Side-chain replacements in a minibinder against a bacterial nucleotidyl transferase domain protein

The starting design was a 72-residue minibinder that lay with its fourth strand along the target, a bacterial polymerase nucleotidyl transferase domain-containing protein.

Target sequence: MINIEKLKEDIINRLKPLDLEQIILFGSYAYGTPTKDSDIDLYVVTKDDYIPQSYRENIDIKLKVSRAIKDLQKIIPIDTITHTKAMNKKFIQMGSMFSKEILNKGIQIYG

Starting design: MSEEEVKEAVREILAEDPEYPEFKPGDIESIKITREGNIYEATAYFKKGRVILFFLEDDNGKLLLMLKLRRR

Strand 4 formed backbone hydrogen bonds to target Y55, N58, D79 and H83, and set binder M66, L67 and L69 against a largely hydrophobic surface that included target I81, M87, F91 and F98. Helix 1 covered target Y55, and the following loop reached target K62, L63 and S66.

All structures and effects on binding described here came from computation, not experiment. Each variant was made from the best design so far and compared with it, and replacements were carried forward only where stated.

1. The L63H, L69F variant tied with the starting design on predicted affinity. In strand 4, binder L63 had made a backbone hydrogen bond to target Y55, whereas H63 rested on target M87. F69 gave up the leucine's packing on target F26, I81 and F98. The pose shifted, and new contacts, including binder F54 on target F98, may have compensated.

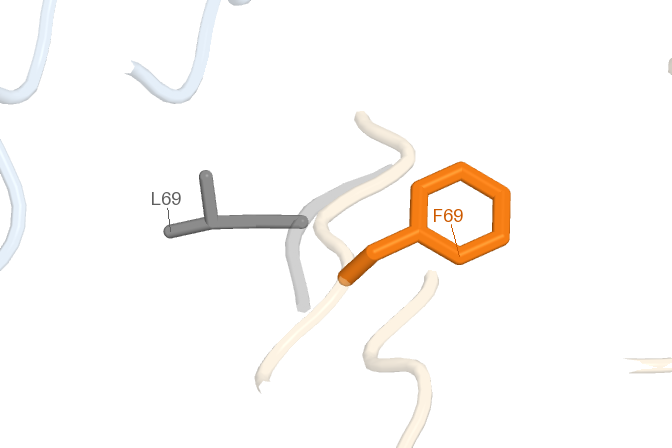
L69F is shown with the old binder laid onto the new pose, the old side chain gray and the new one orange; target residues, otherwise blue, are too distant to be drawn. Dashes in these pictures mark polar contacts in a single prediction; only those that persist from model to model count as bonds in the text.

2. K62H with R70N gave essentially no change in predicted binding. These strand 4 replacements removed a hydrogen bond to the backbone of target Q53 and a salt bridge to target D39, suggesting that neither was essential. N70 retained the backbone hydrogen bond to target D79.

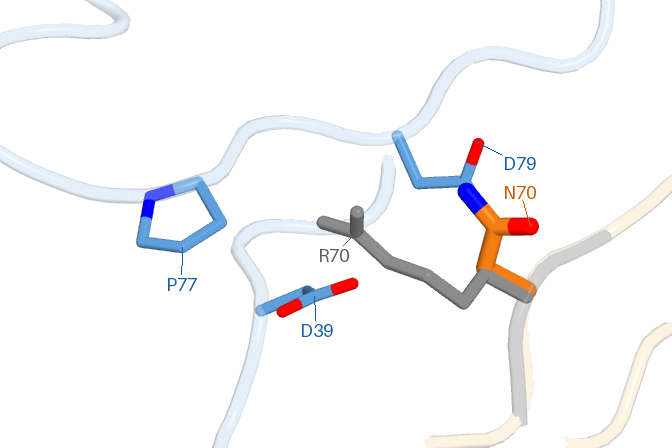
R70N is shown with target D39, P77 and D79.

3. After K62L and L67K, predicted binding was worse than that of the best design so far. Binder L62 lost the hydrogen bond to target Q53, K67 left the patch formed by target I81, F91 and F98, and the binder adopted a different pose. Since the Q53 bond had been dispensable in variant 2, the cost of burying a charge at position 67 was the likelier cause.

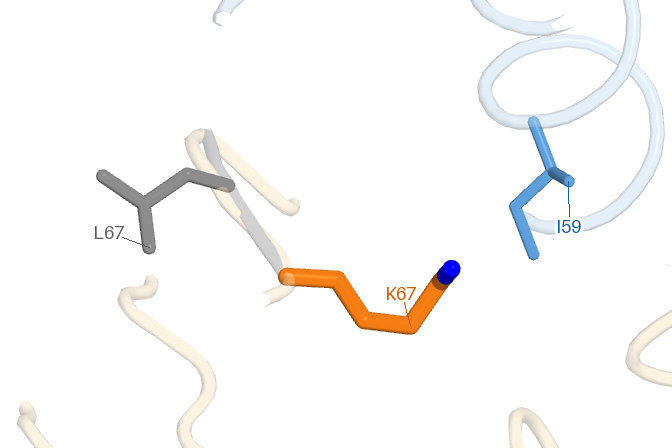
L67K is shown with target I59, the old binder laid onto the new pose.

4. R72T yielded a binder expected to grip the target about as firmly. The terminal arginine had formed a salt bridge with target D39, which threonine only grazed. An ion pair at a chain end, probably exposed to water, may have contributed little.

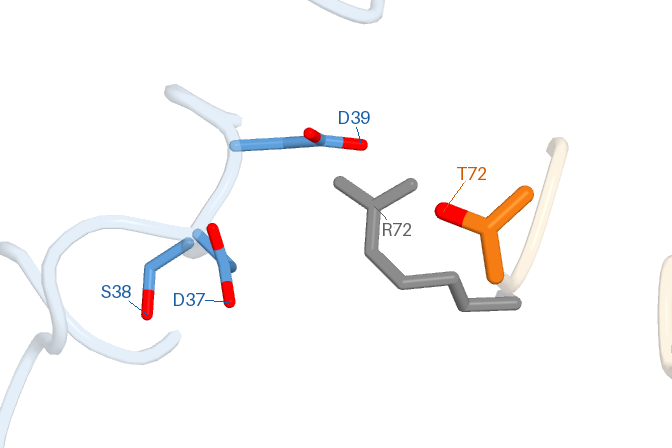
R72T is shown with target D37, S38 and D39.

5. The M66R, L67E, R72W variant lost heavily on predicted affinity. No reliable pose emerged, leaving the new contacts unknown. Binder M66 had lain against target M87 and K90, L67 on the hydrophobic patch, and R72 beside target D39. Two charges in the nonpolar middle of strand 4 plausibly did the damage, although neither was tested alone.

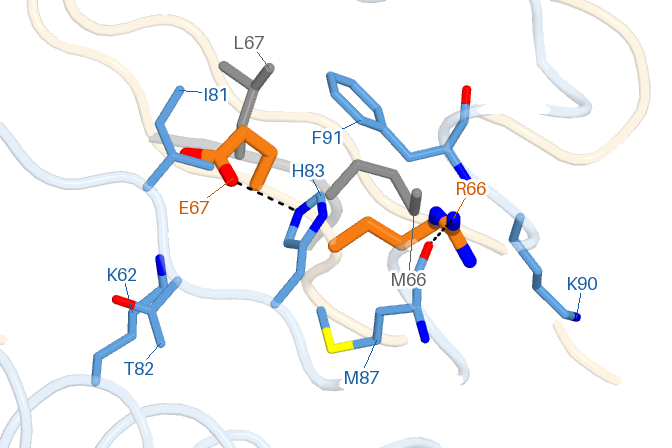
M66R and L67E are shown with target residues including I81, H83, M87, K90 and F91.

6. I13M made a worse binder in the prediction. The methionine in helix 1 still touched target Y55, but binder A9 and E12 no longer did, and binder E16 lost its backbone hydrogen bond to target R56. The longer, unbranched side chain may have disturbed the seating of the helix.

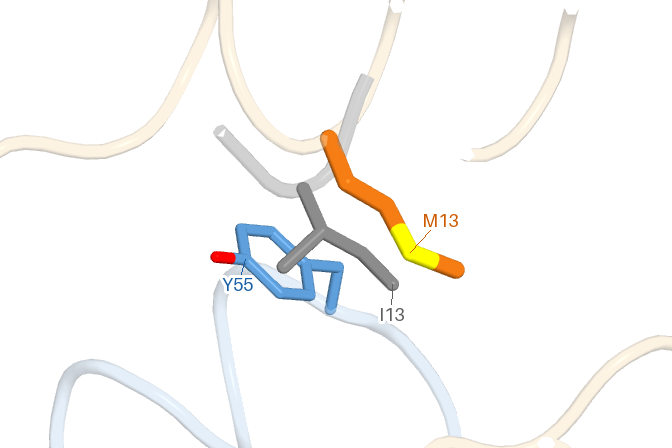
I13M is shown with target Y55.

7. With Y20F, L65I and L67E, modelled binding was far worse than that of the best design so far. The binder could not be placed with confidence. Y20F removed the loop hydroxyl that had bonded to target D79, and L65I altered a strand residue lying on target Y55 and N58. L67E, shared with variant 5, was again suspect because a carboxylate suits a hydrophobic patch poorly.

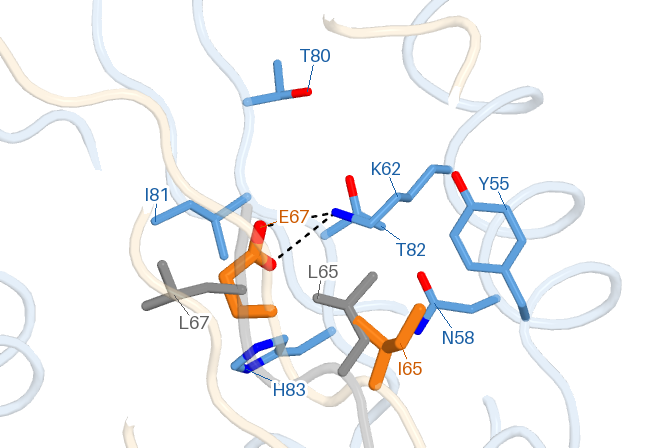
L67E and L65I are shown with target residues including Y55, N58, I81 and H83.

8. I13R, E19A and L63R yielded a binder predicted to hold the target far less firmly. Its pose was unresolved. Arginines replaced two aliphatic residues next to target Y55, and alanine could not reproduce the glutamate's salt bridge to target K62 or hydrogen bond to target S66. Any of the three could have contributed.

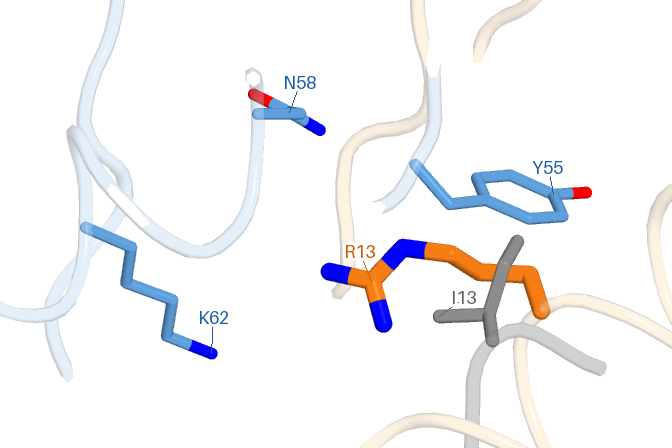
I13R is shown with target Y55, N58 and K62.

9. The P18Y variant drew level with the best design so far on computed affinity. The loop proline had rested on target L63, while the tyrosine lay against target R56. Helix 1 lost two of its contacts, perhaps offset by new packing of binder L64 on target M87 and K90.

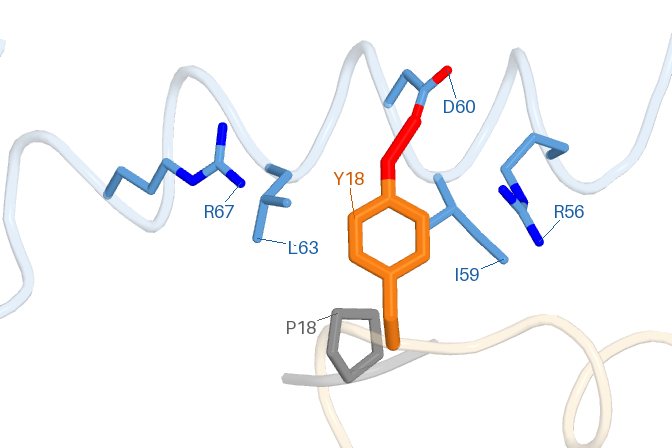
P18Y is shown with target R56, I59, D60, L63 and R67.

10. P18S left predicted binding about the same. Serine only brushed target R56, I59 and L63, and binder L64 again gained packing. With both a large and a small replacement tolerated, the proline's contact appeared to matter little.

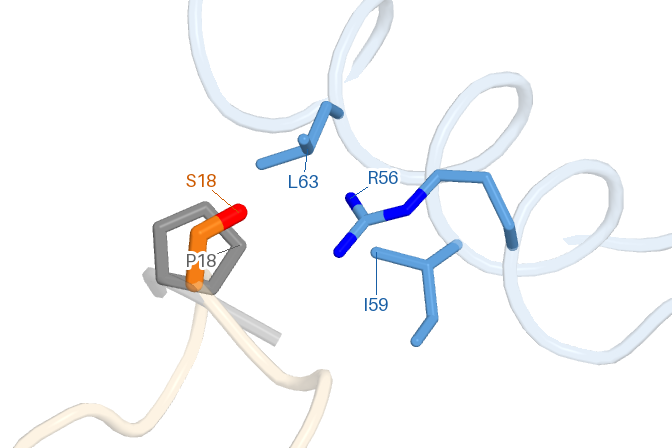
P18S is shown with target R56, I59 and L63.

11. After K68L, predicted binding was better than that of the best design so far, and the replacement was carried forward. Both side chains made only marginal contact near target T80 and I81, so direct packing did not explain the gain. Elsewhere, binder D17 paired with target K62, binder F55 moved from target F98 to Y55, and target K90 exchanged a salt bridge with binder E57 for packing with binder L56. Removing a charge from strand 4 may have helped indirectly.

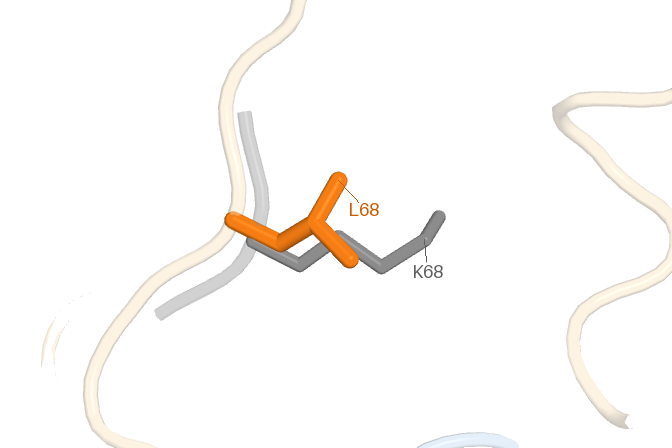
K68L is shown, with no target residue near enough to be drawn.

12. L63E yielded a binder expected to grip far less firmly. Binder L63 had lightly touched target Y55, whereas E63 lay on target I51 and M87 and formed a salt bridge with target K90. The pose shifted, adding other salt bridges but breaking hydrogen bonds to target D79 and Q53 and the packing of binder L56. Histidine here had accompanied a shift without penalty in variant 1, so the charge may have been at fault.

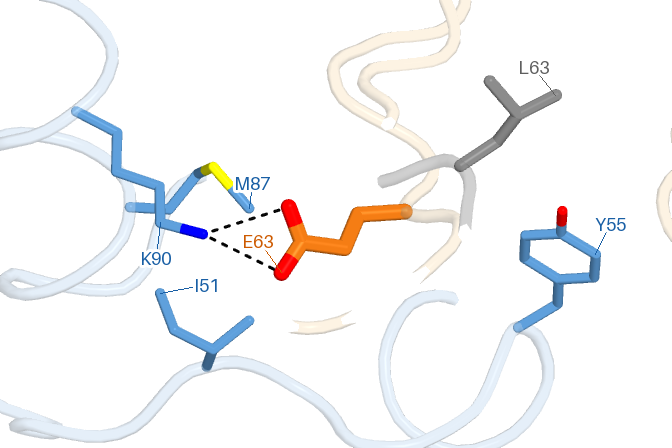
L63E is shown with target I51, Y55, M87 and K90.

13. The E16L, E19W variant won on predicted affinity, and both replacements were kept. In helix 1, L16 packed against target Y55 and R56, which the glutamate had by then scarcely reached. In the loop, W19 traded polar bonds to target K62 and S66 for broad contact with target L63, S66, R67, K70 and Q73. Added nonpolar burial probably helped, but the two contributions could not be separated.

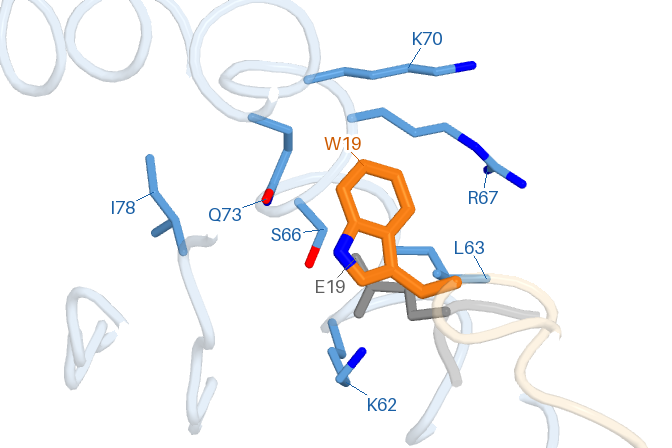
E19W is shown with target residues including L63, S66, R67, K70 and Q73.

14. W19D, F54E and R70Y together made a better predicted binder, and all were carried forward. D19 exchanged the tryptophan's packing for a hydrogen bond to target S66. In strand 3, where F54 had made no stable contact, E54 bonded to target S96 and lay against target F98, which binder I52 now also touched. Y70 lost the arginine's bonds to target D39 and D79. The strand 3 gains may have outweighed the losses, though no variant isolated them.

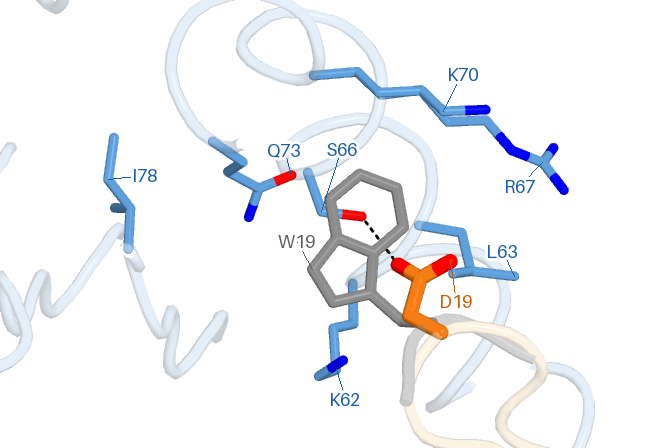
W19D is shown with target residues including K62, L63, S66 and R67.

15. Following L65Y, L67F and R71I, computed binding was worse than that of the best design so far. Both aromatic residues preserved the leucines' strand 4 contacts, and F67 added target F91. I71, however, lost the arginine's salt bridges to target D41 and D79. That loss was a plausible cause, as was crowding by the rings, since binder E54 and F55 also lost packing.

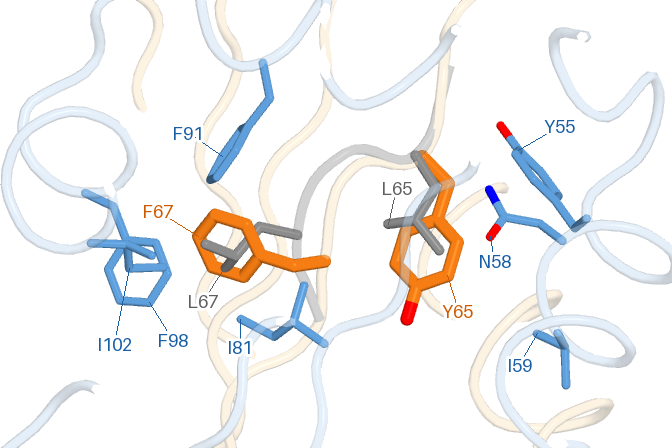
L65Y and L67F are shown with target residues including Y55, N58, I81, F91 and F98.

16. R71K and R72N yielded a binder predicted to hold on about as firmly. K71 kept the salt bridge to target D41 but not to D79, and N72 gave up only a glancing contact with target D39. A positive charge near target D41 seemed sufficient.

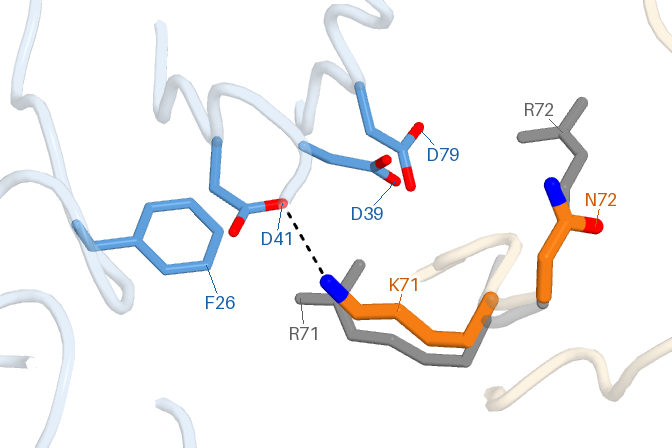
R71K and R72N are shown with target F26, D39, D41 and D79.

17. The A15S, I33V, L67V variant tied with the best design so far on modelled affinity. Binder positions 15, in helix 1, and 33, in strand 1, had no persistent target contact before or after. V67 still lay on target I81 and F98 and also reached F91, suggesting that a smaller aliphatic side chain could serve this patch.

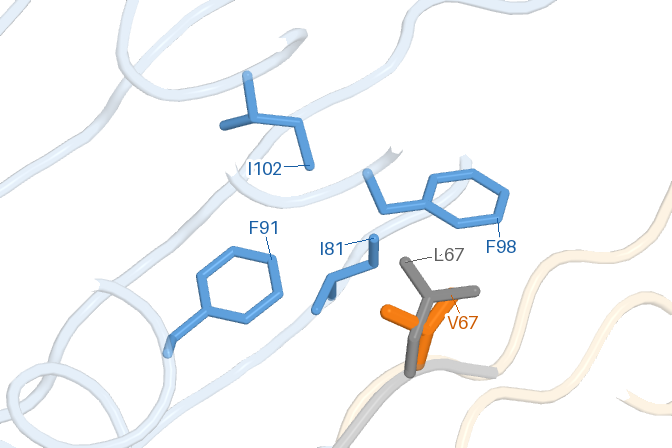
L67V is shown with target I81, F91, F98 and I102.

The best design overall was variant 14, which differed from the start by E16L, E19D, F54E, K68L and R70Y. Its predicted binding was far better than that of the starting design, and its interface was modelled with confidence.

Final design: MSEEEVKEAVREILALDPDYPEFKPGDIESIKITREGNIYEATAYFKKGRVILEFLEDDNGKLLLMLLLYRR

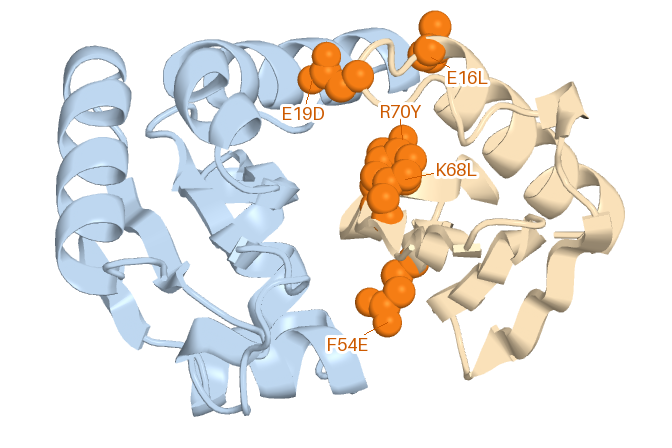
The final complex is shown with the target pale blue, the binder pale orange and the side chains that differ from the start as orange spheres.

The predictions favored a binder whose strand 4 hydrogen-bonded through its backbone to target Y55, N58 and H83 and stayed nonpolar from position 63 to 69. Binder L65 lay on target Y55, M66 on the target helix bearing M87 and M94, L67 on target I81 and F98, and L69 on target F26 and F98. Leucine or valine suited position 67, and leucine was preferred to lysine at 68 despite little direct contact.

Around this core, the favored design surrounded target Y55 with binder I13, L16 and F55. Its polar contacts included binder D17 with target K62, D19 with target S66, E54 with target S96, and arginine or lysine at binder position 71 with target D41. Binder positions 18, 62, 70 and 72 tolerated some change. The predictions disfavored methionine at binder position 13, glutamate at 63 and, judging from combined replacements only, either charge at 67. Extra salt bridges did not rescue a variant that put a charge into the nonpolar strand.